# Fitting a minibinder to an HD domain protein

The site on this HD domain-containing protein from Bacillales poses a mixed chemical problem: nonpolar helix faces lie beside histidines and charged side chains. A binder has to cover the greasy surface without leaving buried polar groups short of partners.

Target sequence: MAYPKGKLSEEKVFKDPVHRYVHVRDALIWDLIGTREFQRLRRIKQLGTTYLTFHGAEHSRFNHSLGVYEIVRRIVDDVFKGRPEWDEGERELVLSAALLHDLGHGPFSHSFEKVFHLDHESFTRDIILGQTEVNEVLRRVSDDFPKHVAGSHCQNVSKQAGGQFDLKSN

Starting minibinder, 69 residues in three helices: SAEEAMKRVAKKFLKKNGLDFSSFDFSFYSDSPVAFAIFVAHAASDFDDFDDMEEYYDIVKEVFEEVDN

Modelled complex:
């Protein structure tokens, strides 16, 4: 199934102050960015080892999530497009999963969360599957789409990421 | 093939993060572009700097070009 509004008539562009552009071409992605749950990420700073430079002051979780989304969008649009292995019907799933991967992250660094056993993946799933604006937008694709988005983080990565593959343990 | 490219990228990403998974089964991440893209999202999510995230894209693009040639 596909998001009823499809592609945007004109792409939306977010400009990273360090001269990077994030391109939004899908109405679904644009609507997800506008949700209350995603917009709250603007108020959460990256609390890691951000060295004290002018660039560090611009690393909110909002900008971080847009950055990850843009990397995956480039792969889909510039590397996968046209390949027989790529199913364009999976575009909305992949881009939504990338955009929303960090949605449940709190104001703490990954190092802090690991020490205190905070589980932001569980919070991300709760937001995607709960009574949220994000869930309402995702359900416009289909009733099952929120489960597919939430499941993409669990079935594909966590199975392989058992004790050996944990990118979050930096 | 795309499978070869995805496997090579996954190995490079793990090495870049200081991980050696010589016995790791990469087939899960190379079986589909969907699984691979989600893997890339998680790898990129560990960076605070967009320039570092963009380096991950550059690796993907370079490897696919190498495998295609």

All structures and binding outcomes here are computed, not measured. Each trial mutates the parent sequence, meaning the best design so far. Mutated residues are always the binder's, and the partners they touch are the target's.

## The central helix and its flanking contacts

Trial 1 mutates Asp25 to Glu, Phe39 to Ile and Ala41 to Ile. Asp25 grazes target Gln160, Phe39 rests on Phe165, and Ala41 on Ala98. Set against the parent sequence, the variant's predicted binding is far inferior. Ile41 reaches Ala97, Ala98 and His101, but Ile39 has no steady partner, the pose shifts, and binder Phe24 and Phe28 leave Gln160. These losses may outweigh the added packing.

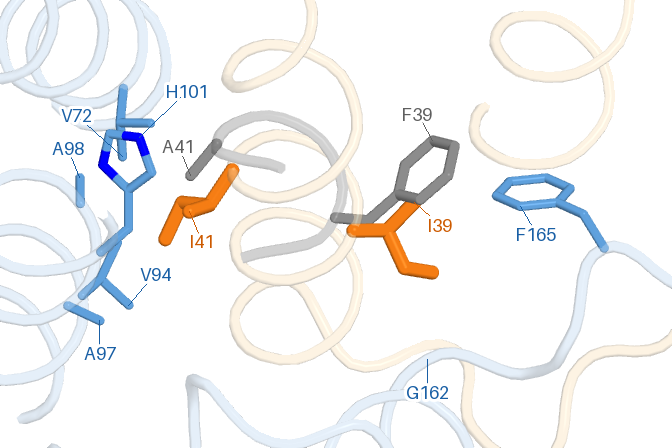
Ala41 to Ile and Phe39 to Ile near target Ala98, His101 and Phe165, with old side chains gray, new ones orange and target residues blue. The close-ups each come from a single predicted structure, whose polar contacts are dashed; some don't hold up in repeat predictions, and the text doesn't count them.

Trial 2 mutates Phe24 to Leu, Asp48 to Gln and Tyr57 to Trp. Phe24 touches target Gln160, the Asp48 backbone hydrogen-bonds to His59, and Tyr57 lies across Ile71, Arg74 and Ile75. The variant is predicted to be a worse binder than the parent. Trp57 trades Ile71 for Val79, the His59 bond goes, and binder Asp51 loses its salt bridge to Arg20. The wider ring may unseat helix 3.

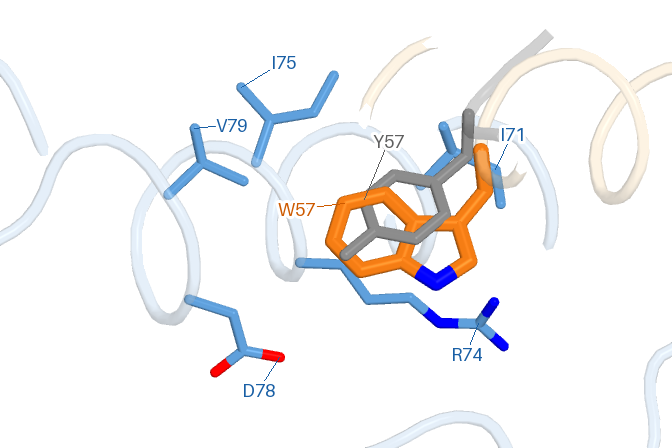
Tyr57 to Trp beside target Ile71, Arg74, Ile75 and Val79.

Trial 3 mutates Tyr29 to Phe, Ala37 to Tyr and Phe50 to Ile. Tyr29 touches target Val157 and Gln160, Ala37 skims Val72, Phe80 and Val94, and Phe50 meets Arg20, Gly67 and Glu70. Variant versus parent: weaker in prediction. Tyr37 packs broadly, but Ile50 keeps only Arg20, the pose moves, and binder Ala41 leaves Ala98. Tyrosine may wedge helix 2 outward.

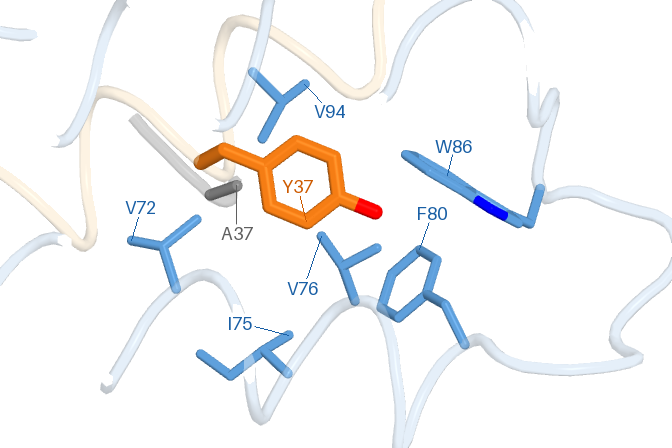
Ala37 to Tyr among target Val72, Phe80, Trp86 and Val94.

Trial 4 mutates Pro33 to Leu, at the start of helix 2, where proline sits against target Phe80, Glu85 and Trp86. The modelled interface is plausibly more stable, and this variant becomes the parent sequence. Leu33 keeps the same partners, while binder Tyr57 gains a hydrogen bond to Asp78 and binder Lys61 reaches Val79. A larger, flexible nonpolar side chain likely fits this aromatic patch better.

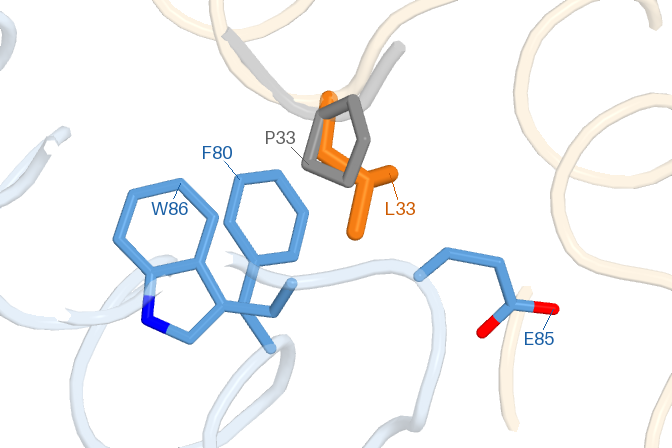
Pro33 to Leu against target Phe80, Glu85 and Trp86.

Trial 5 mutates His42 to Gln in helix 2, where histidine now only brushes target His153 and Asn156. The mutation probably makes no difference to predicted binding. Gln42 settles against His101, suggesting that either polar side chain serves here. The parent stays.

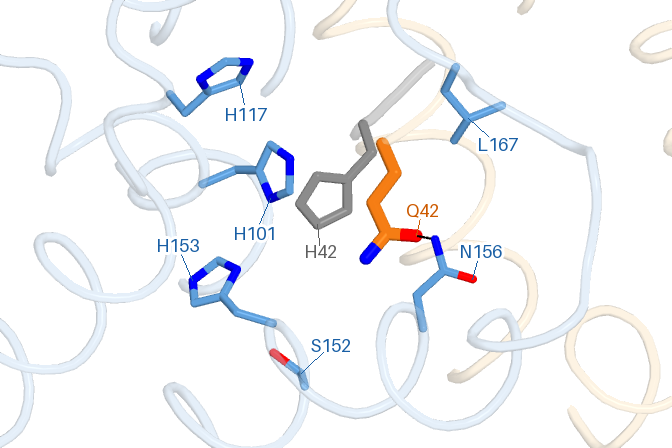
His42 to Gln near target His101, His153 and Asn156.

## Helix 2 and the acidic loop

Trial 6 mutates Asp48 to Tyr, Tyr57 to Asp and Val60 to Trp. Asp48 hydrogen-bonds to target Gln46 and Thr50, Tyr57 covers Ile71, Arg74 and Ile75 and bonds to Asp78, and Val60 touches Ile75. Compared with the parent, computed binding is far inferior. No reliable pose emerges, so new contacts are unknown. A carboxylate facing isoleucines and Asp78 is one likely cost, and tryptophan's bulk another.

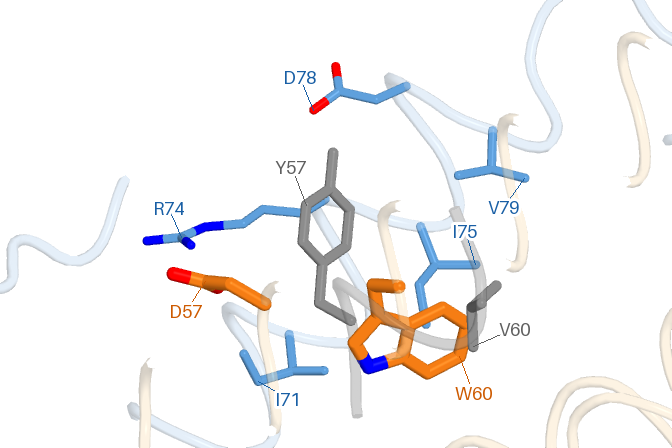
Tyr57 to Asp and Val60 to Trp, laid onto the parent's pose near target Ile71, Ile75 and Asp78.

Trial 7 mutates Asp25 to Leu, Ser45 to Asn and Asp68 to Leu. Asp25 has no steady partner, Ser45 touches target His101 and makes a backbone hydrogen bond to His64, and Asp68 pairs with Arg83. The variant is expected to be a far worse binder than the parent. It cannot be placed with confidence. Leu68 cannot form the salt bridge, and Asn45 may crowd the histidines.

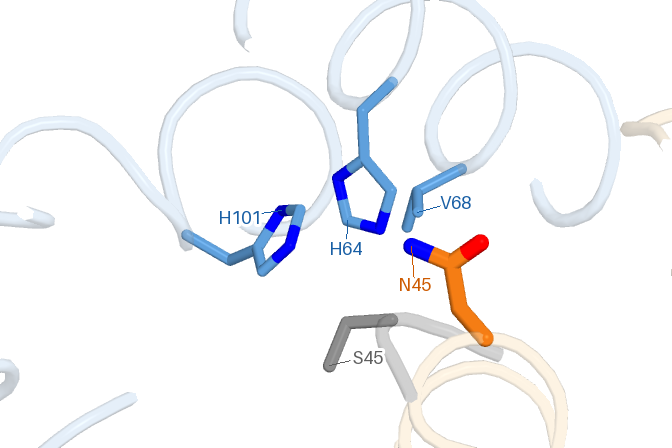
Ser45 to Asn, laid onto the parent's pose near target His64, Val68 and His101.

Trial 8 mutates Ala35 to Ser, at a helix 2 position without lasting target contact. Variant versus parent: equivalent in prediction. Ser35 also stays clear of the target, which probably explains the indifference, and the parent stays.

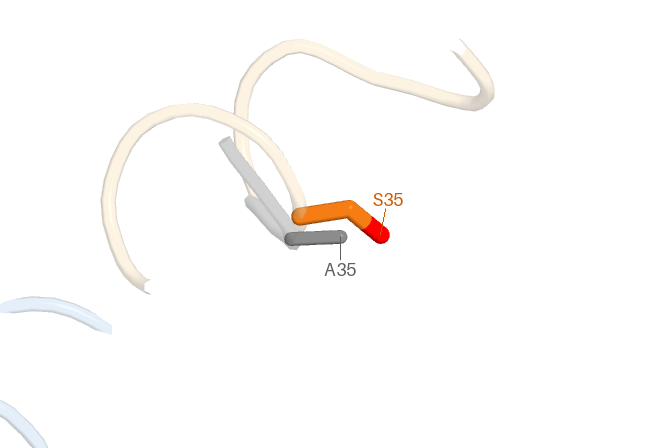
Ala35 to Ser, with no target residue close enough to draw.

Trial 9 mutates Phe39 to Asn, Ala41 to Pro and Asp48 to Arg. Phe39 touches target Val157, Ala41 touches Ala98, and Asp48 bonds to Gln46 and Thr50. The modelled interface is plausibly less stable. Pro41 adds Val68 and His101, but Arg48 finds no partner and binder Ser45 loses its His64 bond. Proline lacks an amide hydrogen and may distort helix 2.

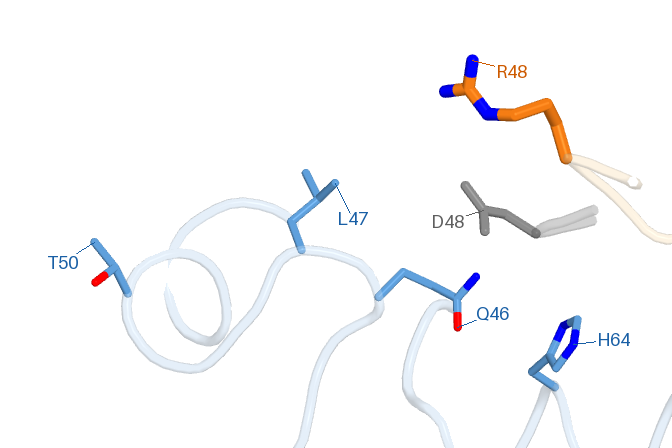
Asp48 to Arg near target Gln46, Thr50 and His64.

Trial 10 mutates Ser23 to Arg, Asp46 to Tyr and Phe47 to Ile. Ser23 is unengaged, Asp46 grazes target His110 and Lys114, and the Phe47 backbone bonds to His64. Together they probably leave predicted binding unchanged, and the parent stays. Arg23 and Tyr46 make little or no contact, and Ile47 keeps the backbone bond, which apparently needs no aromatic ring.

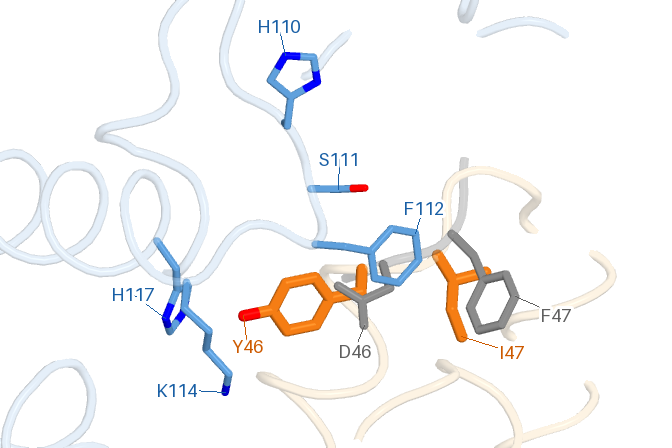
Asp46 to Tyr and Phe47 to Ile near target His110, Phe112 and Lys114.

## The nonpolar faces of helices 2 and 3

Trial 11 mutates Phe21 to Tyr, Phe47 to His and Phe64 to Leu. Phe21 has no steady partner, Phe47 bonds to target His64, and Phe64 lies against Val79, Phe80 and Arg83. Set against the parent, predicted binding is inferior. Leu64 keeps those neighbours, but the pose shifts and His47 lacks the backbone bond. Leucine may cover the patch less fully than a ring.

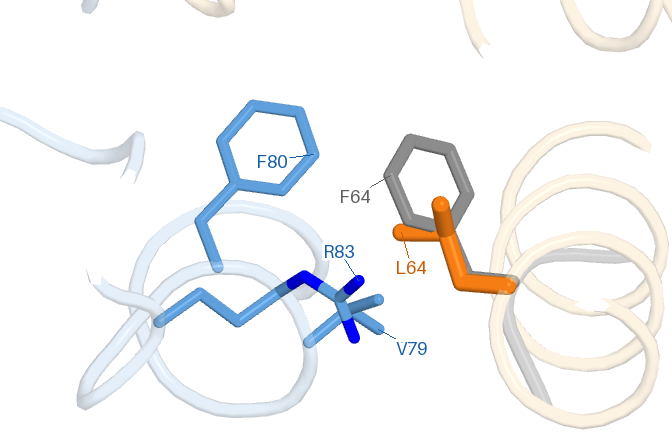
Phe64 to Leu against target Val79, Phe80 and Arg83.

Trial 12 mutates Phe26 to His and Ser27 to Glu, both unengaged loop residues, along with Phe64 to Leu on the same patch. The variant is predicted to be a far worse binder than the parent. Leu64 stays on target Val79 and Phe80, but the pose shifts again and binder Tyr57 loses its Asp78 bond. Leu64 is suspect, though never tested alone. The contacts do not explain the larger drop.

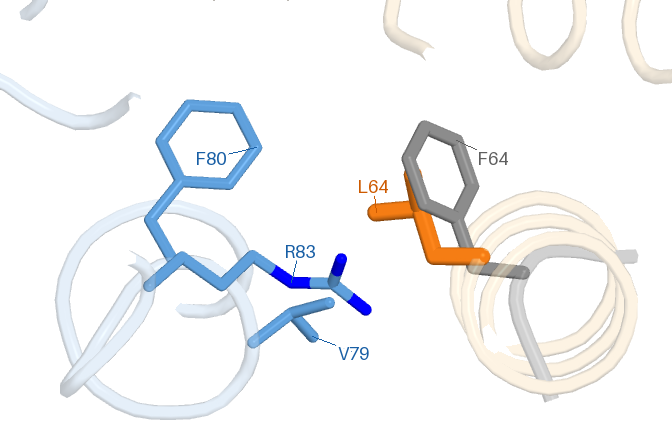
Phe64 to Leu in this variant, beside target Val79, Phe80 and Arg83.

Trial 13 mutates Tyr29 to Phe, Val40 to Tyr and Asp46 to Asn. Tyr29 touches target Val157, Val40 touches Ile75, and Asp46 skims His110 and Lys114. Variant versus parent: weaker by computation. Tyr40 adds Ile71 and Val72, but Phe29 disengages and binder Asp48 loses its Gln46 bond. Burying a hydroxyl among aliphatic side chains may cost more than the packing returns.

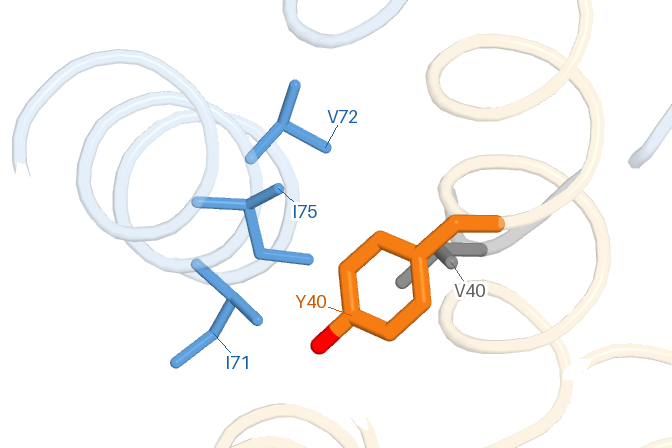
Val40 to Tyr against target Ile71, Val72 and Ile75.

Trial 14 mutates Val34 to Lys, Ala35 to Ser and Ala44 to Leu, all in helix 2. Val34 touches target Glu90 and Val94, Ala35 is unengaged, and Ala44 only brushes His64 and Val68. The modelled interface is plausibly more stable, and all three mutations enter the parent sequence. Leu44 meets Val68 and Ile71, and Lys34 keeps valine's partners. In a shifted pose, binder His42 bonds to the Ser152 backbone, while binder Ser45 and Phe47 release their His64 bonds. Ser35 alone is neutral, so the gain likely comes from Leu44 filling space, Lys34 lying near an acid, or both.

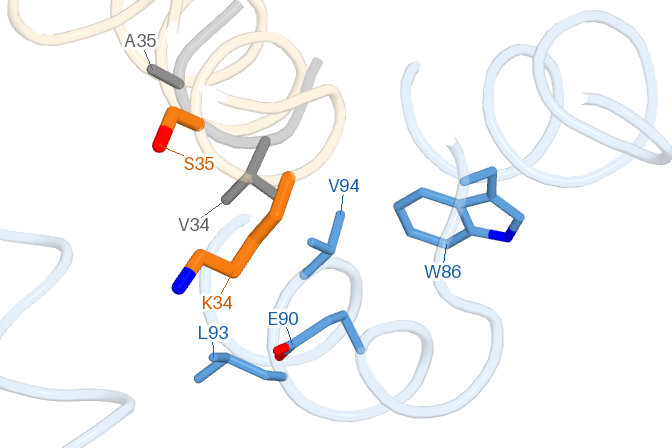
Val34 to Lys and Ala35 to Ser, with target Trp86, Glu90 and Val94.

## The histidine-rich region and the aromatic patch

Trial 15 mutates Phe13 to Val, Ala41 to Ile and Phe50 to Tyr. Ala41 touches target Ala98, and neither phenylalanine has a steady partner in this parent. The mutations probably improve predicted binding, and all are carried forward. Ile41 spans Ala97, Ala98 and His101, while Tyr50 lies against Val18, His59 and His64 and hydrogen-bonds to Asp16. A ring with a hydroxyl seems suited to this partly polar corner. Ile41 also appears in the much weaker variant of trial 1, so either its value depends on context or the accompanying mutations decide the result.

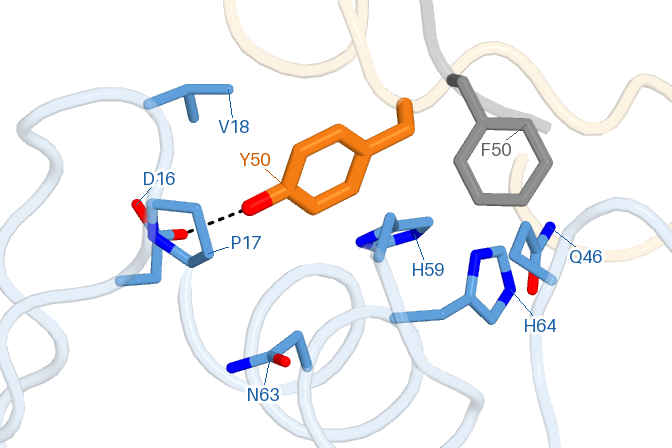
Phe50 to Tyr among target Asp16, Val18, His59 and His64.

Trial 16 mutates Leu33 to Ile, Asp46 to Pro and Asp48 to Ser. Leu33 sits on target Phe80, Glu85 and Trp86, Asp46 is unengaged, and Asp48 grazes Gln46, Arg61 and His64. Compared with the parent, computed binding is inferior. Ile33 keeps its partners and backbone bonds to His59 and His64 return, but the pose shifts and binder Tyr50 loses Asp16 and Val18. Pro46 or Ser48 may reshape the loop that positions this tyrosine.

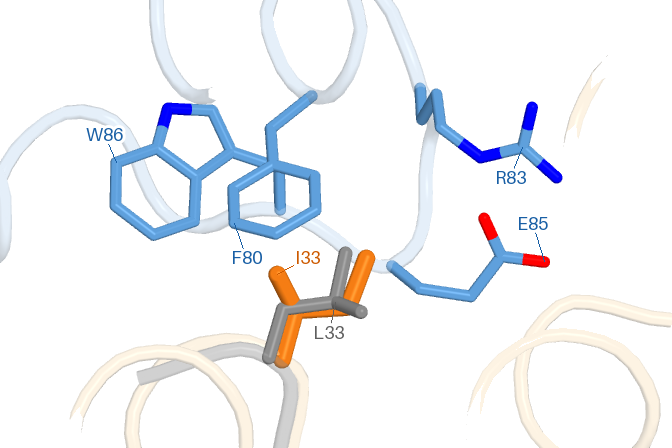
Leu33 to Ile against target Phe80, Glu85 and Trp86.

Trial 17 mutates Phe24 to Leu, Lys34 to Pro and Val60 to Arg. Phe24 touches target Val157, Lys34 meets Glu90 and Val94, and Val60 rests on Ile75 and Val79. The variant is expected to be a far worse binder than the parent. Its placement is too uncertain to give contacts. Arg60 would push a charge onto nonpolar surface, and Pro34 may disturb helix 2.

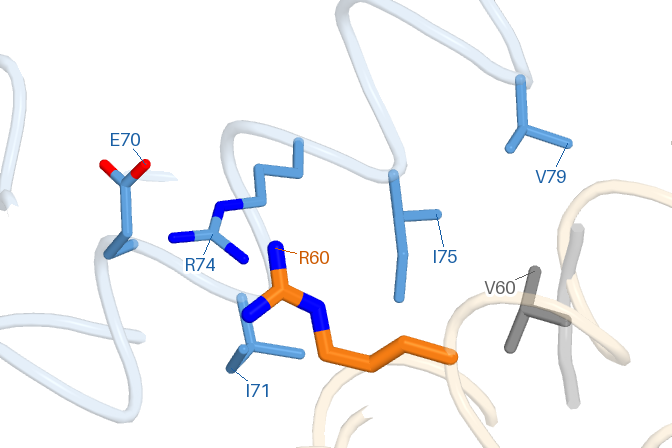
Val60 to Arg, laid onto the parent's pose near target Arg74, Ile75 and Val79.

Trial 18 mutates Tyr29 to His, Leu33 to Phe and Glu54 to Tyr. Tyr29 touches target Val157, Leu33 covers the aromatic patch, and Glu54 forms salt bridges with Arg20 and Arg74. The modelled interface is plausibly far less stable. Phe33 adds Arg83, His29 moves to Lys168, and Tyr54 lies against the arginines without balancing their charge. The pose shifts and binder Tyr50 loses its Asp16 bond. The missing salt bridges are a likely cause.

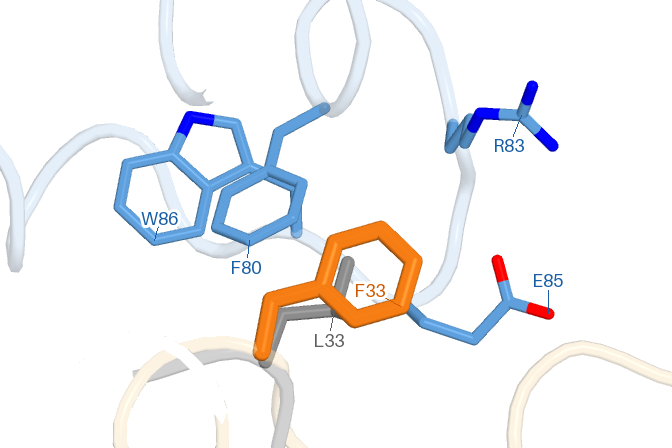
Leu33 to Phe against target Phe80, Arg83, Glu85 and Trp86.

Trial 19 mutates Leu33 to Tyr, Asp46 to Asn and Phe47 to Leu. Of the old residues, only Leu33 holds the target steadily, at Phe80, Glu85 and Trp86. The mutations probably make no difference to predicted binding, and the parent stays. Tyr33 adds Arg83, Asn46 bonds to the Asp166 backbone, and the Leu47 backbone bonds to His64, but binder Tyr50 loses Asp16. Gains and losses may cancel.

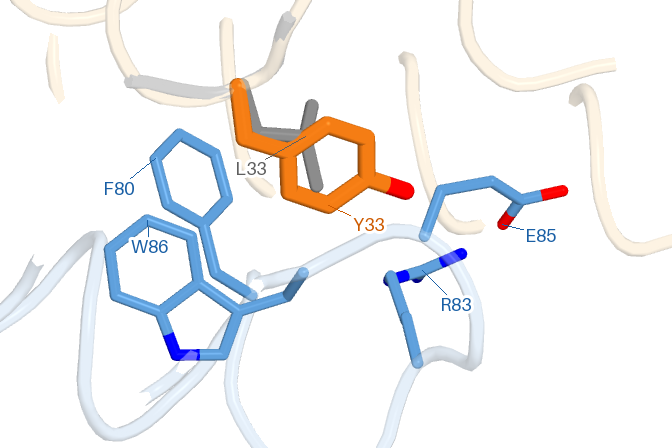
Leu33 to Tyr against target Phe80, Arg83, Glu85 and Trp86.

## The whole interface

The best design is the trial 15 variant, predicted to bind far better than the start, with a confidently modelled interface. It carries Phe13 to Val, Pro33 to Leu, Val34 to Lys, Ala35 to Ser, Ala41 to Ile, Ala44 to Leu and Phe50 to Tyr.

Final sequence: SAEEAMKRVAKKVLKKNGLDFSSFDFSFYSDSLKSFAIFVIHALSDFDDYDDMEEYYDIVKEVFEEVDN

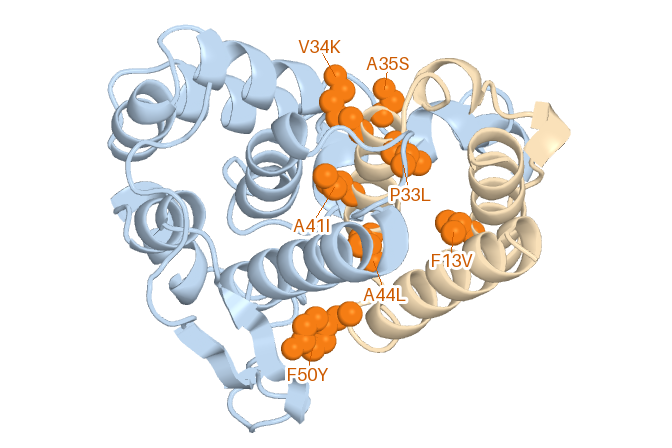
The final complex, with the target pale blue, the binder pale orange and side chains that differ from the start as orange spheres.

The predictions favor an aliphatic face on binder helix 2: Leu33 on target Phe80 and Trp86, Ile41 on Ala97 and Ala98, and Leu44 on Val68 and Ile71. Only Leu33 shows its benefit in isolation. On helix 3 they favor keeping Met53, Tyr57, a compact Val60 and an aromatic Phe64 along the target surface from His64 to Arg83. Around this core they favor matched polar groups, with binder Tyr50 at target Asp16, Tyr57 at Asp78, Glu54 at Arg20 and Arg74, and Asp68 at Arg83.

Binder positions 35 and 42 tolerate the polar swaps tried. Judging from combined mutations, the predictions disfavor charges at binder positions 57 and 60, large rings at 37 and 40, proline in helix 2, and removal of the acids at 54 and 68 that face the target's arginines.